Client: The target is single-stranded DNA-binding protein from Flavobacteriaceae: MNGTINKVILLGNLGDDIKIHRFESNQLLARFPLATSESYTDKATQEKIQKTEWHTIVAKGKLAEVCQGNLHKGDKIYLEGKIKNRKWDDESGQTKYITEIYADKIEFISLKNP

The starting minibinder is: GPMSLREFLMDIMFFYFPDAENEAEKDEGLSIIEDAFELLREHGLDRPELRRLLREAKRTRDPKVAIRAFDRFLDVMEEHGLLEEFDERLAAR

Modelled complex:
């Protein structure tokens, strides 16, 4: 019985234009940073404090194709995906880590005539 | 922050090692690792350590060995300002 869940839901802005790699199979890999932010006002100073979290997003195949040509730096998207952790040892024996979010659903959100 | 070119290049290689689903994908991954070594060789950075890493990756076809070799090649590239040149080579394949 698999009774576990690996699910990520993000609503945020692209931090840079997407980077695309095309494999020999013609499958695409799309990779881009997504920013999520929260803010509050410091009562003592009245300063607006903003905290930003960066997420590394990977999309493959058809989803990567949809991203290509439609997504640009600053665009807002909603996504669903899963966390994928990778680790490896370098030649010196030091362990390296990366955490990525593999998207399986992306909805494009745009600012329309406010 | 924003992604680095080095991380993008590693993510490409993860598609092949360990994520490869068949031998053709492994062959492609090894050819990219071989291209990385060839770029280093063209710049006078053909070292016994690097040759050994390439040979072991090709002989074993083991994901951990392949990733270690590629990661080391990227280290040397980064040290010598070659990451963008390698990225351009990958895009042209």

Consultant: The structures and effects we discuss are computed predictions, plausible but not confirmed by measurement.

Client: The first swap is F15L, in binder helix 1, where F15 rests against the target's F23 and Q27. What's the predicted effect on binding?

Consultant: Negative. Leucine keeps target F23 and trades Q27 for L29, while binder Y16 gains a hydrogen bond to target H21. The smaller side chain probably covers this surface less fully than a ring. The starting design remains the reference, our best so far.

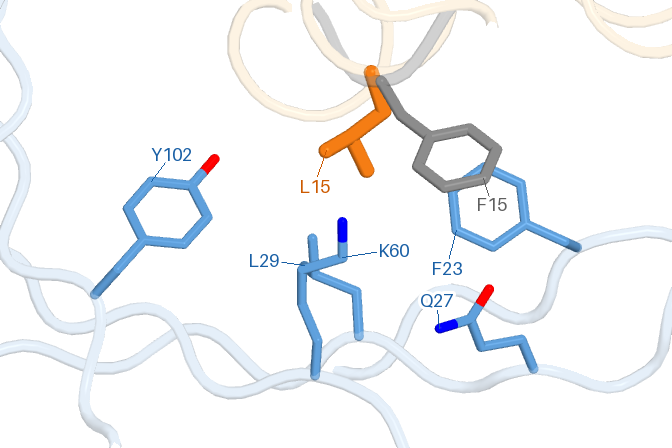
F15L near target F23, Q27 and L29, with the old side chain gray, the new one orange and target residues blue. Here and below, any dashes link polar atoms that lie close in one sampled model; only those that persist from model to model count as bonds in the text.

Client: Next door, binder F14 lies against the target's R86 and W88. Is the F14D mutant a weaker or stronger partner?

Consultant: Far weaker, by prediction. Aspartate forms a salt bridge with target R86 but loses W88. Binder D11 also pairs with R86, while binder D19 loses its own bridge to it. These charge pairs apparently cannot replace the ring's packing.

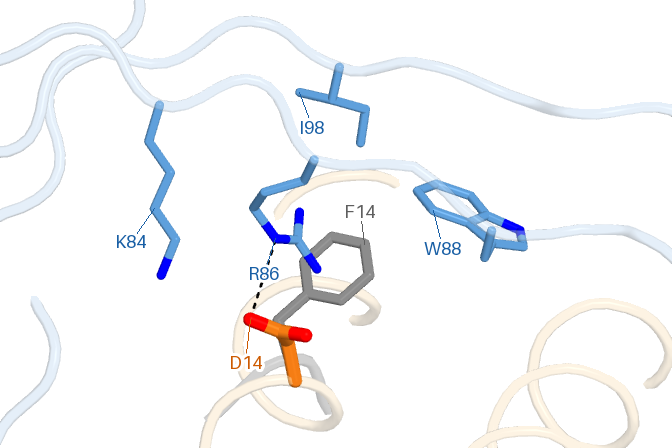
F14D with target R86 and W88.

Client: F14L puts leucine at that same spot by target R86 and W88. In which direction does modelled binding move?

Consultant: Downward. Leucine still touches both residues, and its backbone hydrogen bonds to R86. A flat aromatic face probably suits the arginine and tryptophan better than an aliphatic side chain does.

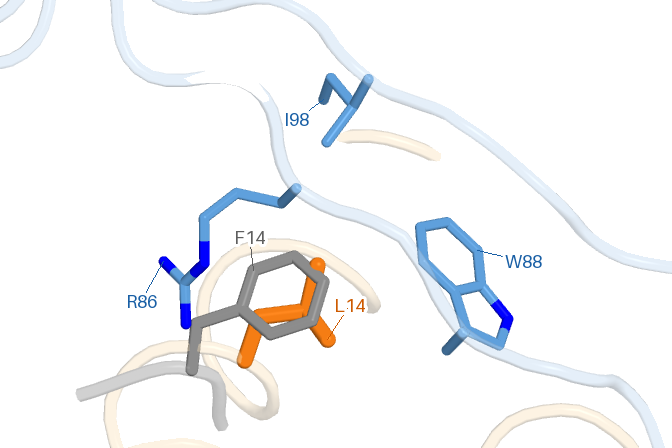
F14L beside target R86, W88 and I98.

Client: Would F14V, with valine replacing the ring against target R86 and W88, be a stronger or a weaker candidate?

Consultant: Much weaker, the prediction suggests. No reliable bound arrangement emerges, so there are no contacts to interpret. Valine may be too short, and its branching near the backbone suits helices poorly.

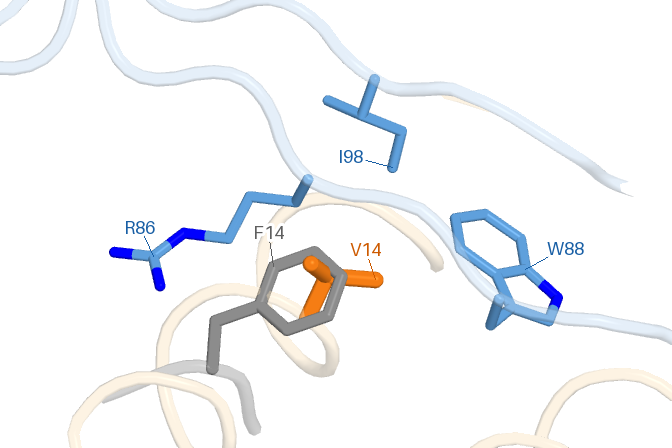
The F14V site with target R86, W88 and I98.

Client: Binder I12, also in helix 1, leans on target H21. How would you describe the impact of I12N?

Consultant: Strongly negative, as modelled. Asparagine hydrogen bonds to target R31 but gives up the packing on H21, and binder M3 loses touch with target P33. The likely cost is putting a polar amide, which must shed water, where a nonpolar side chain fits.

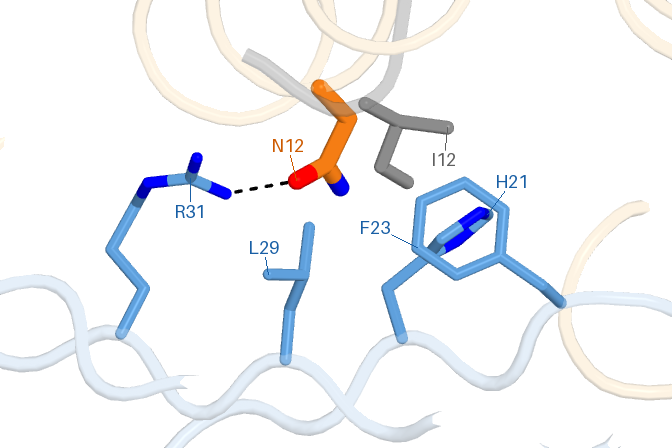
I12N among target H21, F23, L29 and R31.

Client: M3 sits in the binder's opening loop, touching target R31, F32 and P33. What's the predicted effect of M3F?

Consultant: Positive. Phenylalanine settles against target K19 instead, and farther away binder R52 gains a salt bridge to target E91. The ring may benefit from lying along the lysine's hydrocarbon stem, though the contacts don't settle the cause. The M3F mutant becomes the reference.

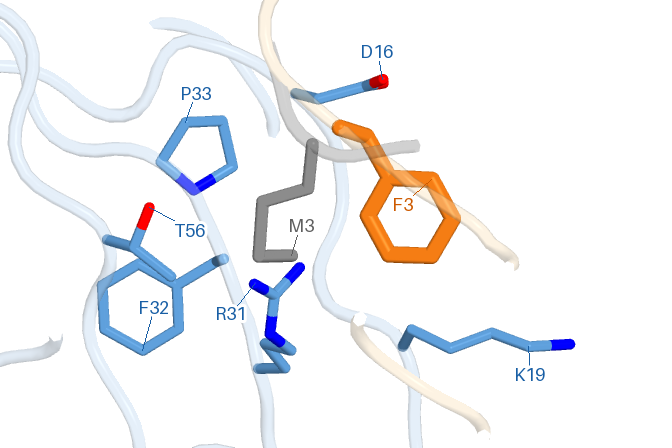
M3F with target K19, R31, F32 and P33.

Client: Binder E49, in helix 3, has no lasting contact with the target. Is the E49Q mutant a weaker or stronger partner than the new reference?

Consultant: Apparently neither, in the prediction. Glutamine hydrogen bonds to target E91, but binder R52 loses its bridge to that residue. One exposed polar contact may simply replace another, and the swap is not kept.

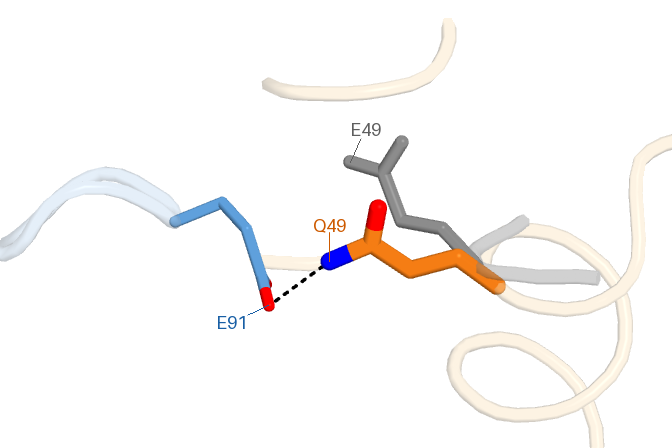
E49Q and target E91.

Client: Back in helix 1, binder Y16 rests on target F23. Which way does Y16K move binding?

Consultant: Downward: predicted binding deteriorates. Lysine still reaches F23, and binder I12 and E28 now touch it too, but the bridge from binder R52 to target E91 goes. A flexible, charged chain is probably a poorer neighbor for phenylalanine than another ring.

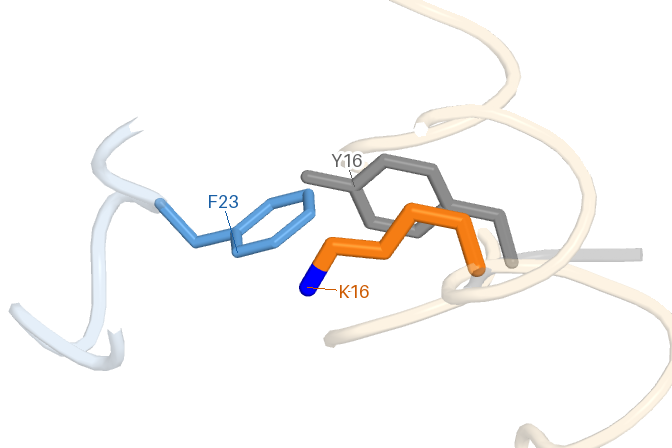
Y16K next to target F23.

Client: Binder D11, in helix 1, forms a salt bridge with target R31 but sits near the like charge of target E100. Would D11E make a stronger or a weaker candidate?

Consultant: Weaker, it seems from the model. Glutamate lies against target L29 and R31 and hydrogen bonds to Y102. However, the salt bridge is gone, as is the hydrogen bond from binder S4's backbone to R31. The longer acid seems to keep the repulsion from E100 while losing the pairing that offsets it.

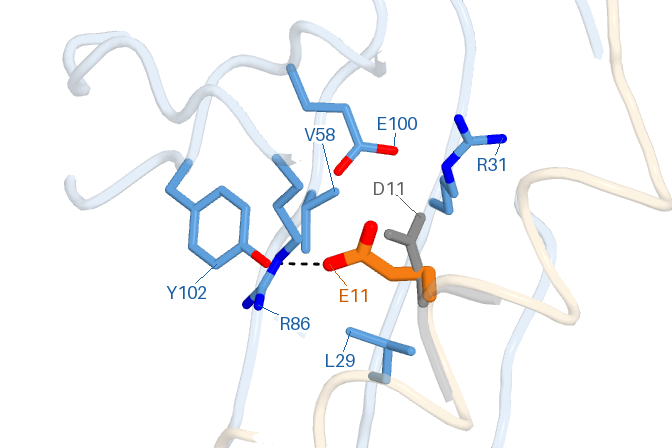
D11E among target L29, R31, E100 and Y102.

Client: L53, in binder helix 3, lies against target E91. How would you describe the impact of L53N?

Consultant: Negligible, by prediction. Asparagine only grazes E91, and binder R52 loses its bridge there. Since both contacts fade at little cost, this target loop probably contributes little. The reference stays.

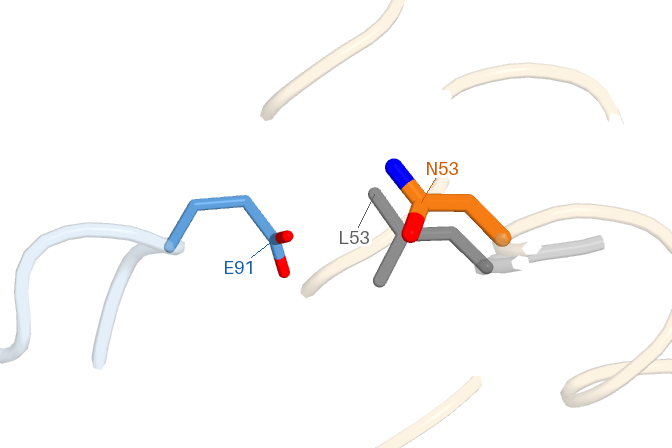
L53N beside target E91.

Client: E49M puts methionine at the helix 3 position where glutamate has no stable target partner. What's the computed effect?

Consultant: Neutral. Methionine just brushes target E91, and the bridge from binder R52 is again absent. There seems to be no nonpolar patch within reach for it to cover.

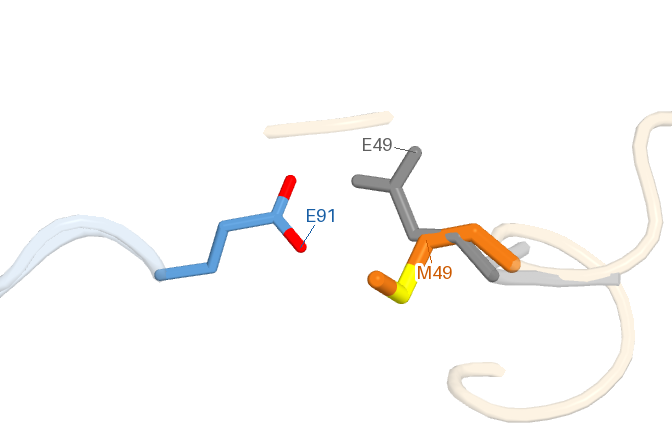
E49M near target E91.

Client: D11W replaces the binder aspartate that pairs with target R31 close to E100. Is this mutant a weaker or stronger partner?

Consultant: Far weaker, it appears from the prediction. The binder finds no dependable placement on the target. With no contacts to go on, I can only infer that tryptophan is too bulky for the space between the helix and the target's strands.

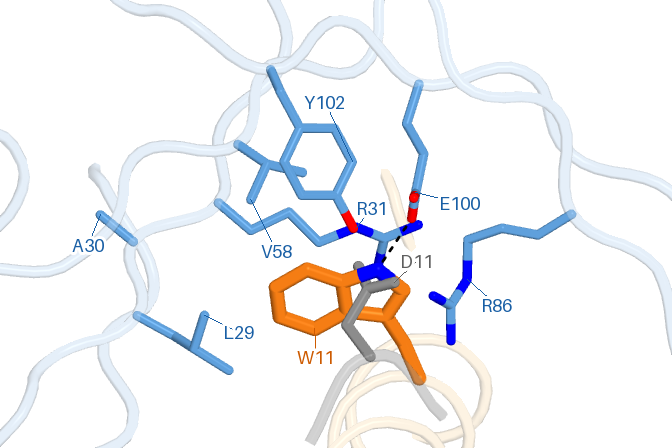
The D11W site with target L29, R31, E100 and Y102.

Client: E49D shortens binder E49, which holds no steady contact, and keeps its charge. What's the direction of any change in binding?

Consultant: No change is predicted. Aspartate sits near the like charge of target E91 without evident penalty, perhaps because water screens the pair. The reference keeps E49.

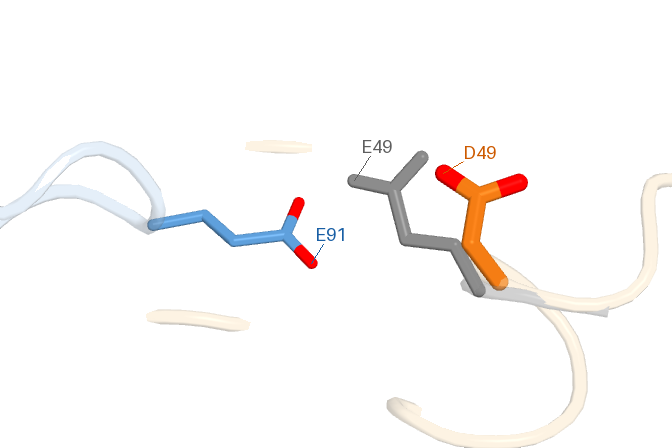
E49D with target E91.

Client: D11T puts threonine in place of the aspartate that bridges to target R31 beside E100. Would it be a stronger or a weaker candidate?

Consultant: Stronger, the model suggests. Threonine fits against both R31 and E100 and hydrogen bonds to each. Binder F15 gains contact with target L29, V58 and K60, although binder S4 loses its backbone bond to R31. A small, neutral hydroxyl side chain probably removes the repulsion while engaging both charges. This mutant, carrying M3F and D11T, is now the reference.

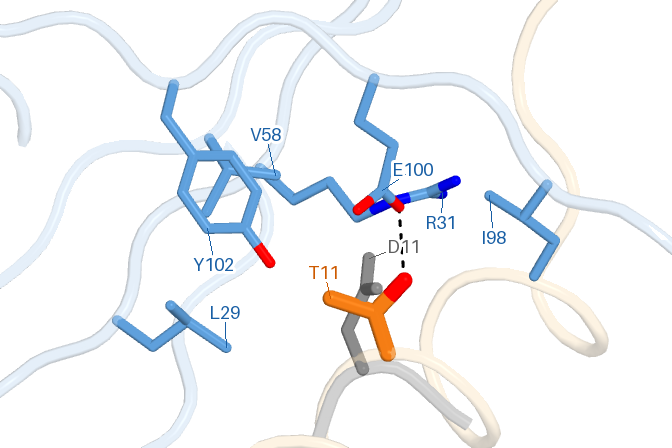
D11T among target L29, R31, V58 and E100.

Client: F14Y adds a hydroxyl to the binder ring that lies on target R86 and W88. How would you describe its impact?

Consultant: Strongly negative, according to the prediction. Tyrosine keeps R86 and hydrogen bonds to the backbone of target K87, but loses W88. Accommodating the hydroxyl may pull the ring off the tryptophan. F14D also loses W88 and fares very badly, whereas F14L keeps it and suffers less.

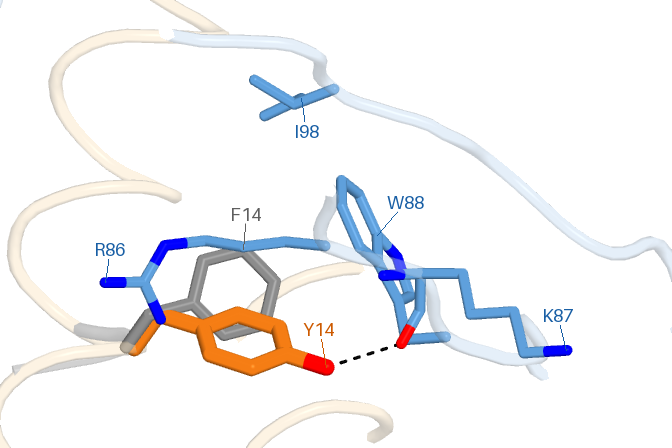
F14Y beside target R86, K87 and W88.

Client: R68, in binder helix 4, touches target D90 and E91. What's the expected effect of R68H?

Consultant: Neutral. Histidine keeps only E91, which binder L53 no longer touches. Binder D71 is no longer near the like charge of target D90, and binder F3 picks up target P33. These small gains and losses may cancel, and R68 stays.

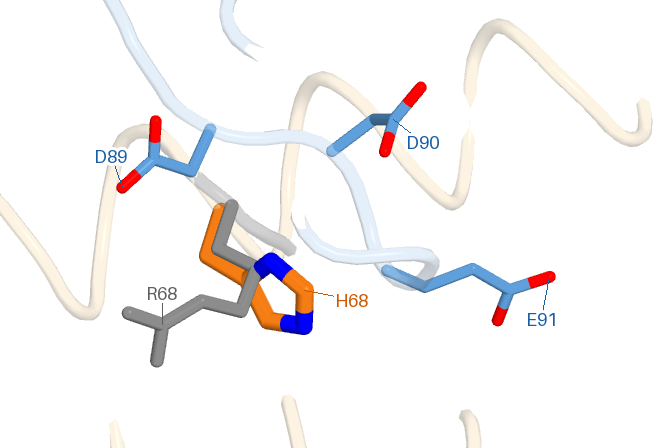
R68H near target D89, D90 and E91.

Client: Binder F8, in helix 1, nestles among target K19, I20, H21 and R31. Is the F8V mutant a weaker or stronger partner?

Consultant: Much weaker, as computed. Valine keeps K19 and R31 but loses I20 and H21. Binder F3 shifts from target K19 to P33 and T56, and binder D75 loses its salt bridge with target K96. The large ring probably fills a space that valine cannot, helping to seat the whole binder.

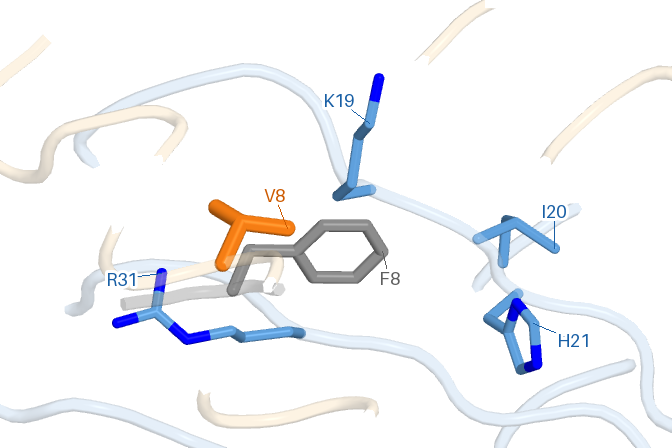
F8V with target K19, I20, H21 and R31.

Client: L90, in binder helix 5, rests against target H21. Which way does L90K move binding?

Consultant: Neither way, in the prediction. Lysine stays against H21 and adds a hydrogen bond to it. Binder F3 gains target P33, while binder F15 loses target V58. The lysine's stem probably stands in for leucine, and the new bond may be worth little more than one to water. The swap is not carried forward.

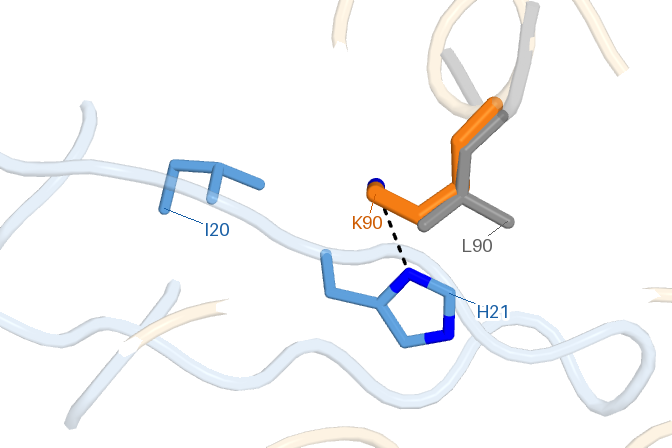
L90K beside target I20 and H21.

Client: Which design is best overall?

Consultant: The one with M3F and D11T, which is predicted to bind far better than the start and has a confidently modelled interface. Its sequence is: GPFSLREFLMTIMFFYFPDAENEAEKDEGLSIIEDAFELLREHGLDRPELRRLLREAKRTRDPKVAIRAFDRFLDVMEEHGLLEEFDERLAAR

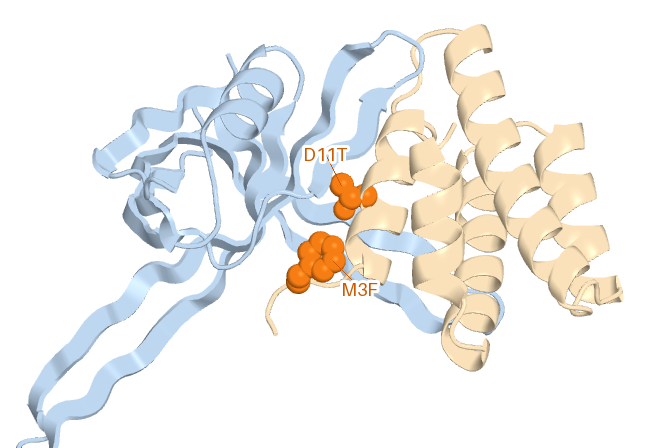
The whole final complex, with the target pale blue, the binder pale orange and the side chains from M3F and D11T as orange spheres.

Client: So what does this target want from a binder?

Consultant: The predictions favor a binder whose helix 1 lays aromatic and nonpolar side chains across the target's strands. Binder F8 covers target K19, I20, H21 and R31, binder I12 rests on H21, and binder F14 lies against R86 and W88. Position 14 is demanding, with phenylalanine beating every replacement tried, even tyrosine. Rings are also preferred at binder positions 15 and 16, around target F23, and at position 3, by target K19. At binder position 11, between target R31 and E100, small, neutral threonine does better than either acid or tryptophan.

Around that core, the modelled complex has binder M10, I67 and D71 against target W88, plus salt bridges to target K19, E24, R31, R86 and K96, though no swap directly tests those contacts. Binder positions 49, 53 and 68, near target E91, and position 90 tolerate the swaps tried but gain nothing.

The predictions argue against shrinking the central rings, crowding position 11 or leaving a negative charge there, and giving up close packing for a new hydrogen bond or salt bridge.